# Nanobody variants against a KTSC domain-containing protein

The target is a KTSC domain-containing protein from Alphaproteobacteria.

Target sequence: MKRDYEITRSNWNGIEIEIRWNRNYLVYDDQTHMAHLEVLSVKPDRAPLPITETGYKSHFTHVSTVEGYDSPEAFVEAWLDHASYAPAWREAQSAKAQLSLF

Starting nanobody, numbered sequentially along the chain: DVQLVESGGGLVQPGGSLRLSCAASGFTLSTYDMSWFRQAPGKEREFIGAIIKITGFAYYAVSEKGRFTISRDNSKNTLYLQMNSLRPEDTAVYYCAALVAYVDGGRPGAKTYWGQGTLVTVSS

Modelled complex:
């Protein structure tokens, strides 16, 4: 189980993230094939992301959701891009930009 | 009690469109990843696409890109599959599914909840 995790790094919008991927987290005979994806911001440490306010996201999903992409990194980047258009995220980023005008 | 009920299947001509519905009860649909599968006669069940909980990020198998759209209406607790440009090869029973991860007595587990299916026939 633990030896099945692939660990990679990516940069999304200036935030370095660590991606941990286990395609065979739970596999049953009844077509249940659950994978586990973890996304952690590491630089800045635990920086918020559009999918997590705490900088860590644990995600369980059917393996096919992620494997249609070239890599788990490509999936995560697409997911973050999509989530970044949410009004709450854009409003938080605007407030942050205003404060940094000091 | 968790229940998924598909509807909207039927006979359609090639090139036509259908929208399938999956009404969920016993849980809040947006709190789980939801997916669509199909099974043609004599074939294994095939993944079509999924919609990620909370954010609503939708993903599709490469073979279905551009023809099918997954969406949800959280106020009706209903998942949709919009199918366009239908072909005879799309003839199948279509199923919605919820993948639920849980912990029981400290042990991780998972369960897939399936609907009963709705038949789509694409024929002249």
């Amino acid at each position: 189980m633990k030896r099945d995790y692939e660990i990679t790094r990516s940069n999304w919008n200036g935030i370095e993230i660590e991606i941990r991927w286990n395609r065979n987290y739970l596999v049953y005979d009844d077509q249940t094939h659950m994978a586990h994806l973890e996304v952690l911001s590491v630089k800045p440490d635990r920086a918020p992301l559009p999918i997590t306010e705490t900088g860590y996201k644990s995600h369980f999903t059917h393996v096919s959701t992620v494997e249609g992409y070239d890599s788990p990194e490509a999936f995560v980047e697409a997911w973050l891009d999509h989530a970044s258009y949410a009004p709450a995220w854009r409003e938080a980023q605007s407030a942050k930009a205003q404060l940094s005008l000091f | 009690d968790v229940q998924l009920v598909e509807s909207g299947g039927g006979l359609v001509q090639p090139g036509g469109s259908l929208r399938l519905s999956c009404a969920a009860s016993g849980f809040t649909l947006s709190t789980y990843d939801m997916s669509w599968f199909r099974q043609a006669p004599g074939k294994e069940r095939e993944f079509i696409g999924a919609i990620i909980k909370i954010t609503g990020f939708a993903y599709y198998a490469v073979s279905e890109k551009g023809r099918f759209t997954i969406s949800r209406d959280n106020s009706k607790n209903t998942l949709y599959l919009q199918m366009n440009s239908l072909r005879p090869e799309d003839t199948a029973v279509y199923y919605c599914a919820a993948l639920v991860a849980y912990v029981d007595g400290g042990r991780p587990g998972a369960k897939t909840y399936w609907g009963q299916g709705t038949l789509v026939t694409v024929s002249s």

All structures and binding effects described here are predicted by computation, and none is measured.

## F to G at position 57

If we change F to G at position 57, do we lose affinity? Yes, predicted affinity falls. In CDR2, the binder's F57 lies against the target's helical residues F75, A78, W79 and H82. Glycine has no side chain to cover this largely aromatic patch, which may be why the design cannot be placed reliably. The start remains the running best.

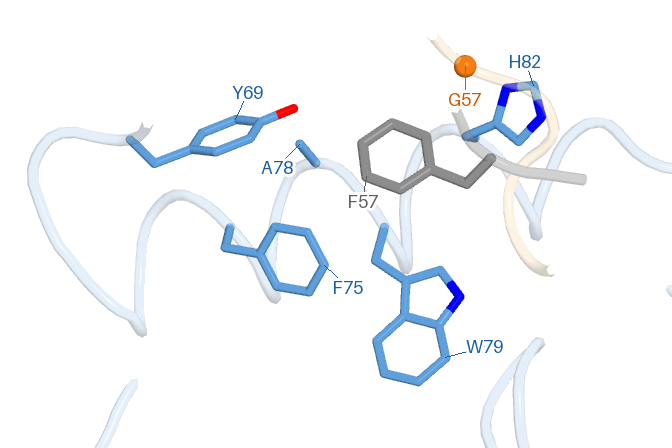
F to G at position 57, with the old side chain gray, the new residue orange, and target Y69, F75, A78, W79 and H82 blue. Here and below, any dashes link polar atoms that lie close in one sampled model; the text counts only contacts that most of the models share.

## F to I at position 57

What impact does F to I at position 57 have on binding strength? Predicted binding strength decreases. The ring's contacts with target F75, A78, W79 and H82 give way to an uncertain pose. Isoleucine is hydrophobic but branched, so hydrophobicity alone appears insufficient. F57 stays.

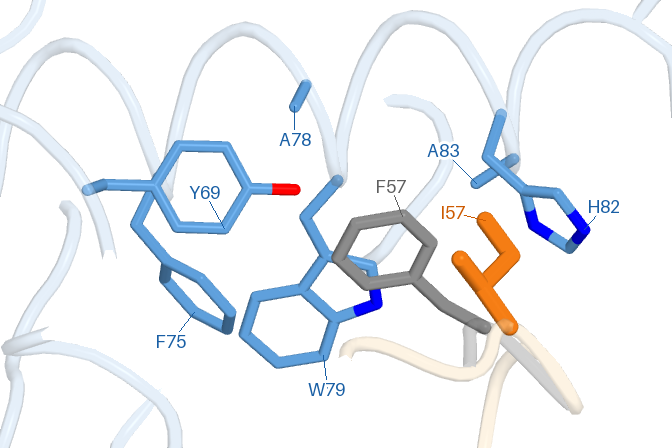
F to I at position 57, laid onto the earlier pose, near target F75, A78, W79 and H82.

## T to F at position 112

Were the binder to carry T to F at position 112, how would it fare against the running best? It is predicted to fare far better. This CDR3 threonine hydrogen-bonds to target T32, whereas phenylalanine rests against both T32 and M34. Methionine pairs well with aromatic rings, a plausible source of the gain.

The pose also shifts. Binder F47 meets target H62, and binder Y59 touches target F75 and moves its hydrogen bond from the target's G68 backbone to T61. Hydrogen bonds from binder D33 to target H59 and binder T55 to target W79 disappear. This design becomes the running best.

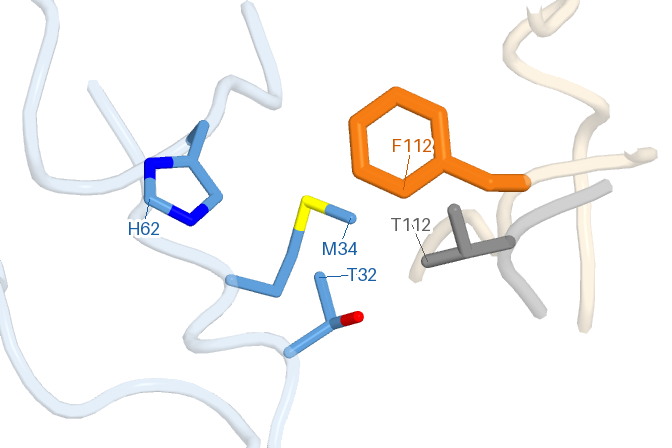
T to F at position 112, with target T32, M34 and H62.

## F to I at position 57, alongside F112

What happens to affinity when F to I at position 57 is introduced into this newer binder? Computed affinity falls sharply. Binder F57 still covers target F75, A78, W79 and H82, and isoleucine again leaves no dependable pose. F112 apparently cannot make up for the missing ring, so F57 is retained.

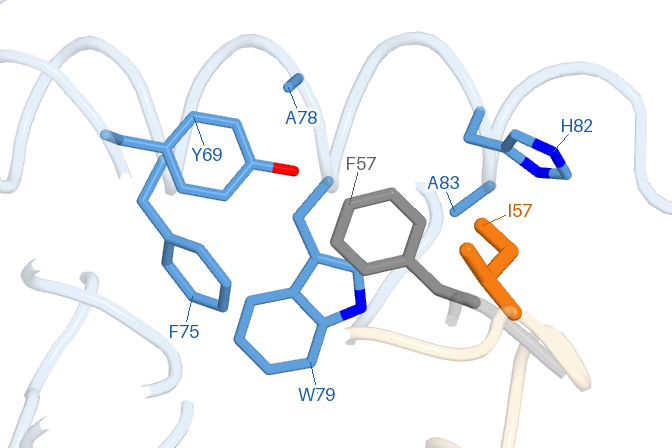
F to I at position 57, with target Y69, F75, A78, W79, H82 and A83.

## L to N at position 99

If we change L to N at position 99, do we lose affinity? Yes, a large loss is predicted. Leucine in CDR3 nestles against target M34 and F60, while the asparagine design has no convincing placement. A polar amide probably suits these nonpolar neighbours poorly despite its similar size. L99 stays.

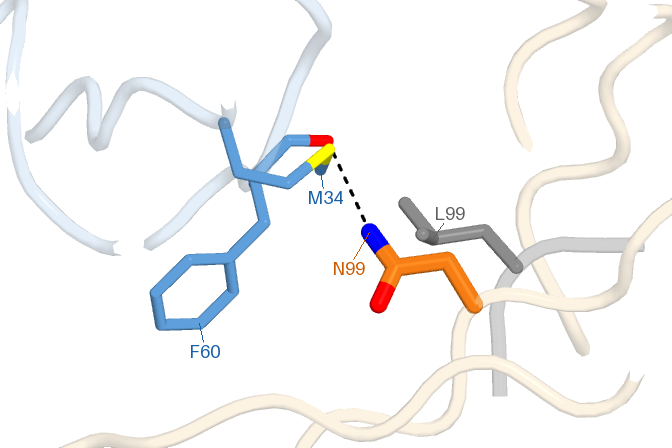
L to N at position 99, with target M34 and F60.

## F to I at position 112

How does F to I at position 112 affect binding strength? Modelled binding strength decreases greatly. Phenylalanine contacts target T32 and M34, but with isoleucine the complex becomes uncertain. Like the original threonine, isoleucine branches near the backbone and may lack the ring's reach and flat face. F112 is kept.

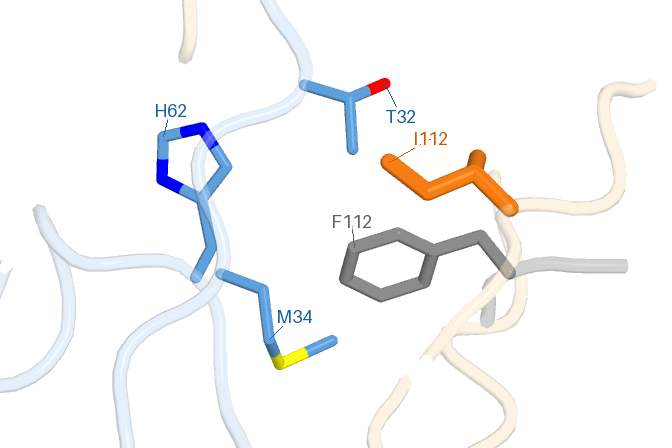
F to I at position 112, with target T32, M34 and H62.

## T to F at position 55

How would a binder carrying T to F at position 55 compare with the running best? It is expected to do far worse. This CDR2 threonine only grazes target W79, H82 and A83, and phenylalanine yields no trustworthy pose. Light contact need not mean spare room, and the ring may be too bulky. T55 remains.

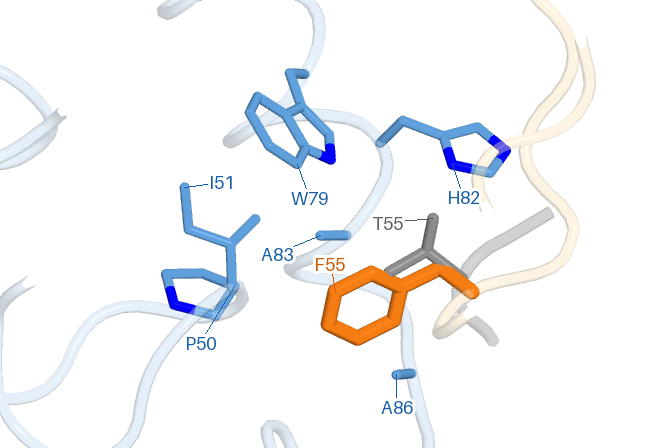
T to F at position 55, with target I51, W79, H82 and A83.

## A to E at position 101

What happens to affinity with A to E at position 101? Predicted affinity rises. In the running best, this CDR3 alanine has no lasting contact, whereas glutamate reaches target F60. Its length may matter more than its charge, since no salt bridge appears. Binder Y102 also gains a hydrogen bond to target Y28 and binder A110 meets target M34, while binder F47 leaves target S64. E101 joins F112 in the running best.

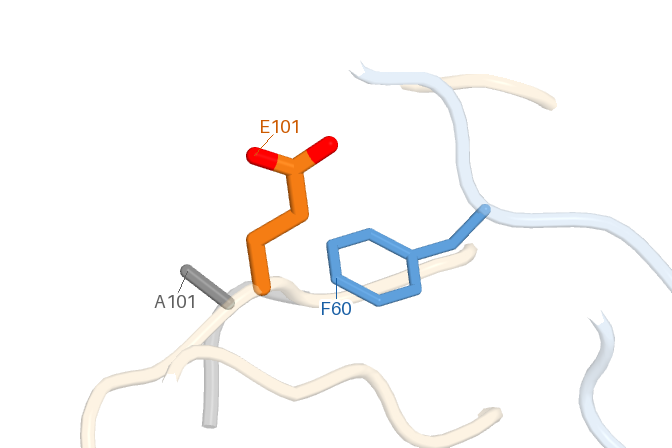
A to E at position 101, with target F60.

## K to L at position 111

If we change K to L at position 111, do we lose affinity? No, predicted affinity is about the same. Either side chain leans on target Y28, suggesting that this CDR3 contact uses lysine's hydrocarbon portion. The backbone of binder T55 loses a hydrogen bond to target H82 at no evident cost. Without a gain, K111 stays.

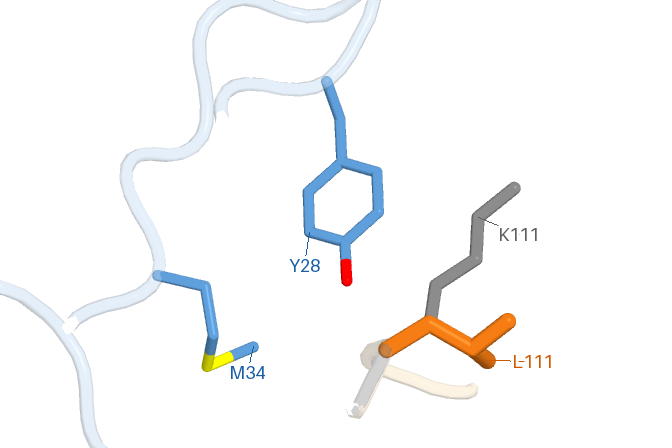
K to L at position 111, with target Y28 and M34.

## K to M at position 111

What does K to M at position 111 do to binding strength? Computed binding strength is essentially unaffected. Methionine preserves lysine's contact with target Y28, a further sign that the positive charge is dispensable. The running best is unchanged.

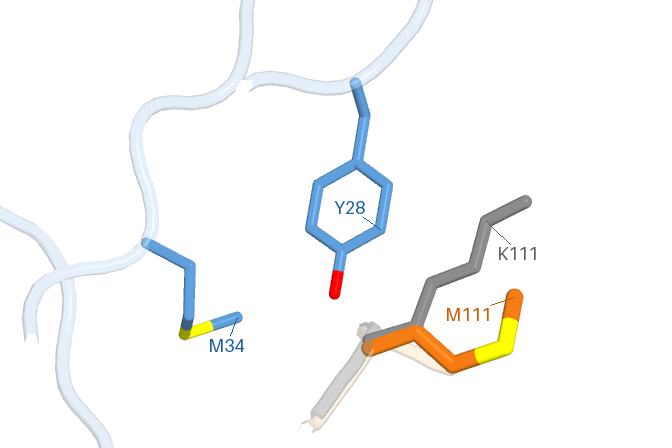
K to M at position 111, with target Y28 and M34.

## R to S at position 107

Were the binder to carry R to S at position 107, how would it fare? It is predicted to be on par with the running best. This CDR3 arginine lies along target Y25 and hydrogen-bonds to its backbone. Serine makes no stable contact, and the backbone bond from binder T55 to target H82 also goes. These interactions seem to add little net benefit, but R107 is carried forward.

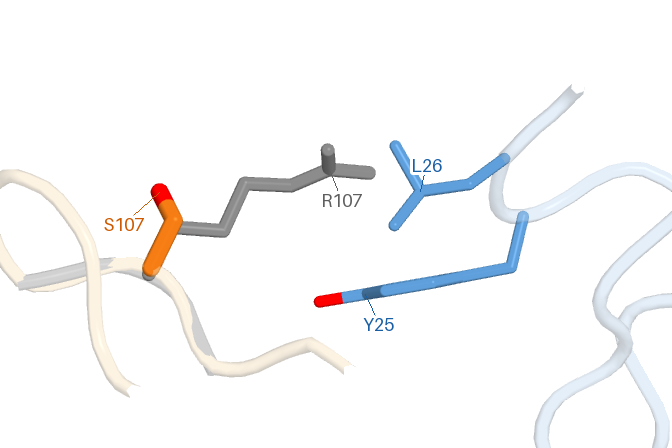
R to S at position 107, with target Y25 and L26.

## Y to S at position 59

What happens to affinity when Y to S at position 59 is introduced? Modelled affinity rises. The CDR2 tyrosine hydrogen-bonds to target T61 and touches T65, Y69 and F75. Serine keeps only the contact with T65 and adds a hydrogen bond to its backbone.

Binder F47 now meets target S64 and T65, and binder T55 settles against target W79, although binder V62 parts from target E67. The smaller residue may let its neighbours seat better. S59 enters the running best.

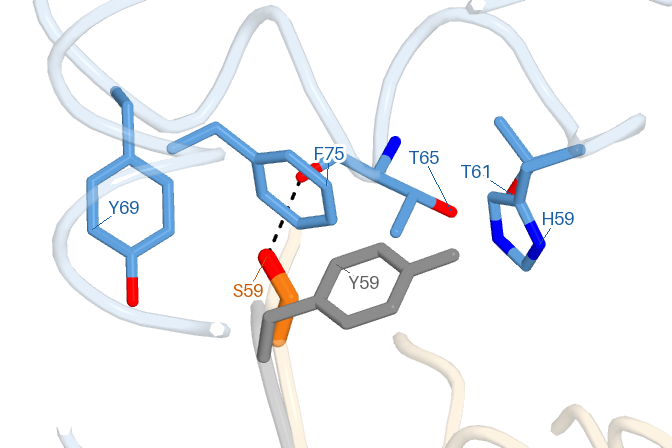
Y to S at position 59, with target T61, T65, Y69 and F75.

## P to V at position 108

If we change P to V at position 108, do we lose affinity? No, it is predicted to be roughly maintained. Both residues touch target F60 and hydrogen-bond through their backbone to target Y25, so proline's rigidity seems unnecessary in this part of CDR3. The running best keeps P108.

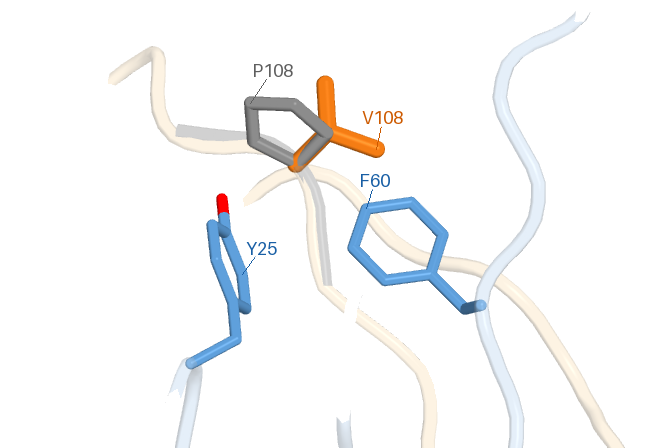
P to V at position 108, with target Y25 and F60.

## F to Y at position 57

What impact does F to Y at position 57 have on binding strength? Predicted binding strength drops steeply. Phenylalanine sits among target Y69, F75, A78, W79 and H82. With tyrosine the pose shifts, and of these only H82 stays in contact. The added hydroxyl probably fits poorly in this mostly nonpolar site. F57 stays.

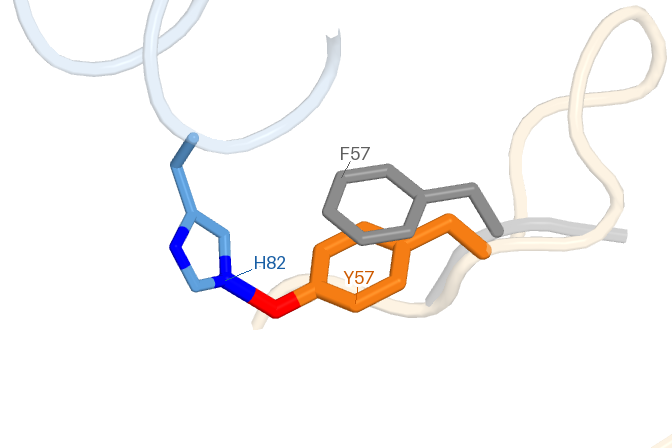
F to Y at position 57, with the old binder laid onto the new pose beside target H82.

## F to W at position 57

How would a binder with F to W at position 57 fare against the running best? It is expected to fare far worse. Tryptophan touches the same target residues as phenylalanine, but nearby binder T55 loses its packing against target W79 and its hydrogen bonds to W79 and H82. The larger ring may hold that neighbour away. The replacement is dropped.

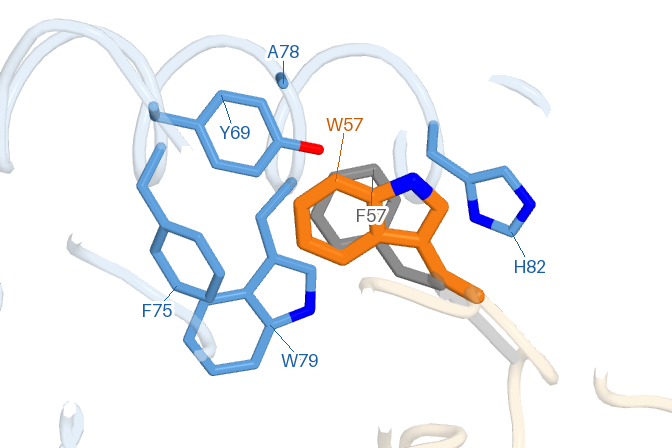
F to W at position 57, with target Y69, F75, A78, W79 and H82.

## T to R at position 55

What happens to affinity with T to R at position 55? Computed affinity falls greatly. Threonine now fits against target W79 and A83, hydrogen-bonds to W79, and bonds to H82 through its backbone. Arginine finds no steady partner, and the binder shifts. As with phenylalanine here, excess size is a plausible cause. T55 is kept.

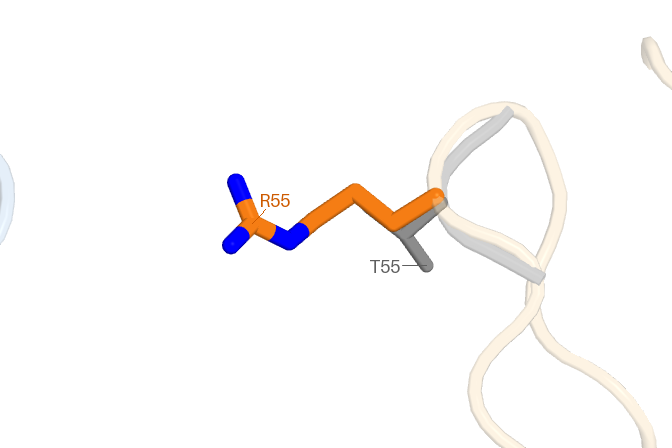
T to R at position 55, with the old binder laid onto the new pose and no target residue close enough to draw.

## F to Y at position 112

If we change F to Y at position 112, do we lose affinity? No, predicted affinity stays about level. Phenylalanine now touches target M34 and H62, and tyrosine retains M34. Given the poorer showing of threonine and isoleucine, a ring against that methionine seems to be what counts. F112 remains.

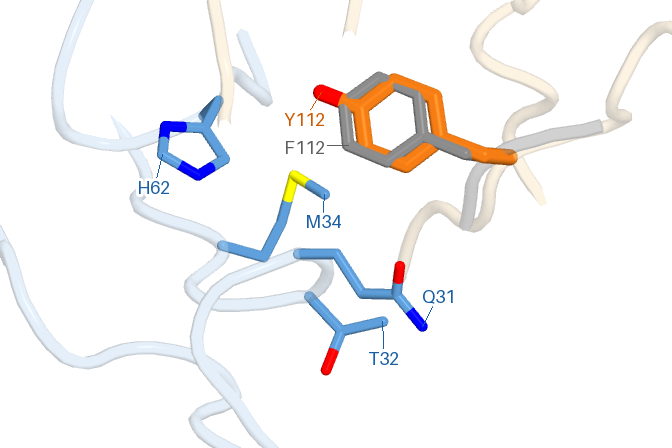
F to Y at position 112, with target Q31, T32, M34 and H62.

## R to M at position 107

How does R to M at position 107 affect binding strength? Predicted binding strength decreases sharply. Arginine's packing and hydrogen bond with target Y25 give way to a complex that cannot be modelled with confidence. Serine gives up those contacts without penalty in an earlier design, so their loss does not explain this result. R107 stays.

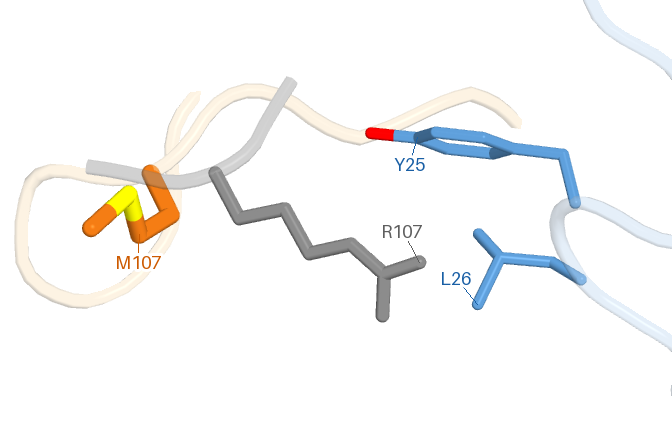
R to M at position 107, laid onto the earlier pose, near target Y25 and L26.

## The best design and what the target favors

The best design carries T to F at position 112, A to E at position 101 and Y to S at position 59. It is predicted to bind far better than the start, with a confidently modelled interface.

Final sequence: DVQLVESGGGLVQPGGSLRLSCAASGFTLSTYDMSWFRQAPGKEREFIGAIIKITGFASYAVSEKGRFTISRDNSKNTLYLQMNSLRPEDTAVYYCAALVEYVDGGRPGAKFYWGQGTLVTVSS

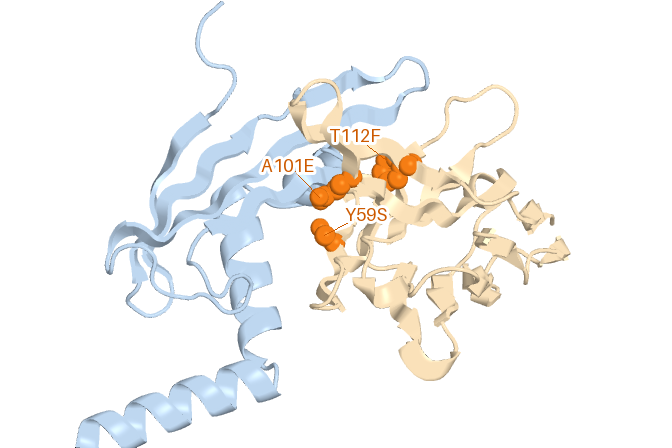
The final complex, with the target pale blue, the binder pale orange and the side chains that differ from the start as orange spheres.

In CDR2, the predictions favor a close fit to the target's helical patch around F75, W79 and H82. That means phenylalanine at binder position 57, where glycine, isoleucine, tyrosine and tryptophan all do worse. Beside it they favor small hydrogen-bonding residues, threonine at 55 and serine at 59, over the bulkier ones tried. Framework F37 and F47 extend the interface to target H62, though neither is varied.

In CDR3, the predictions favor covering target M34 and F60, with leucine at 99, glutamate rather than alanine at 101, and phenylalanine or tyrosine at 112. They tolerate serine at 107, valine at 108, and leucine or methionine at 111. They count against polar asparagine at 99, methionine at 107, and branched threonine or isoleucine in place of the ring at 112.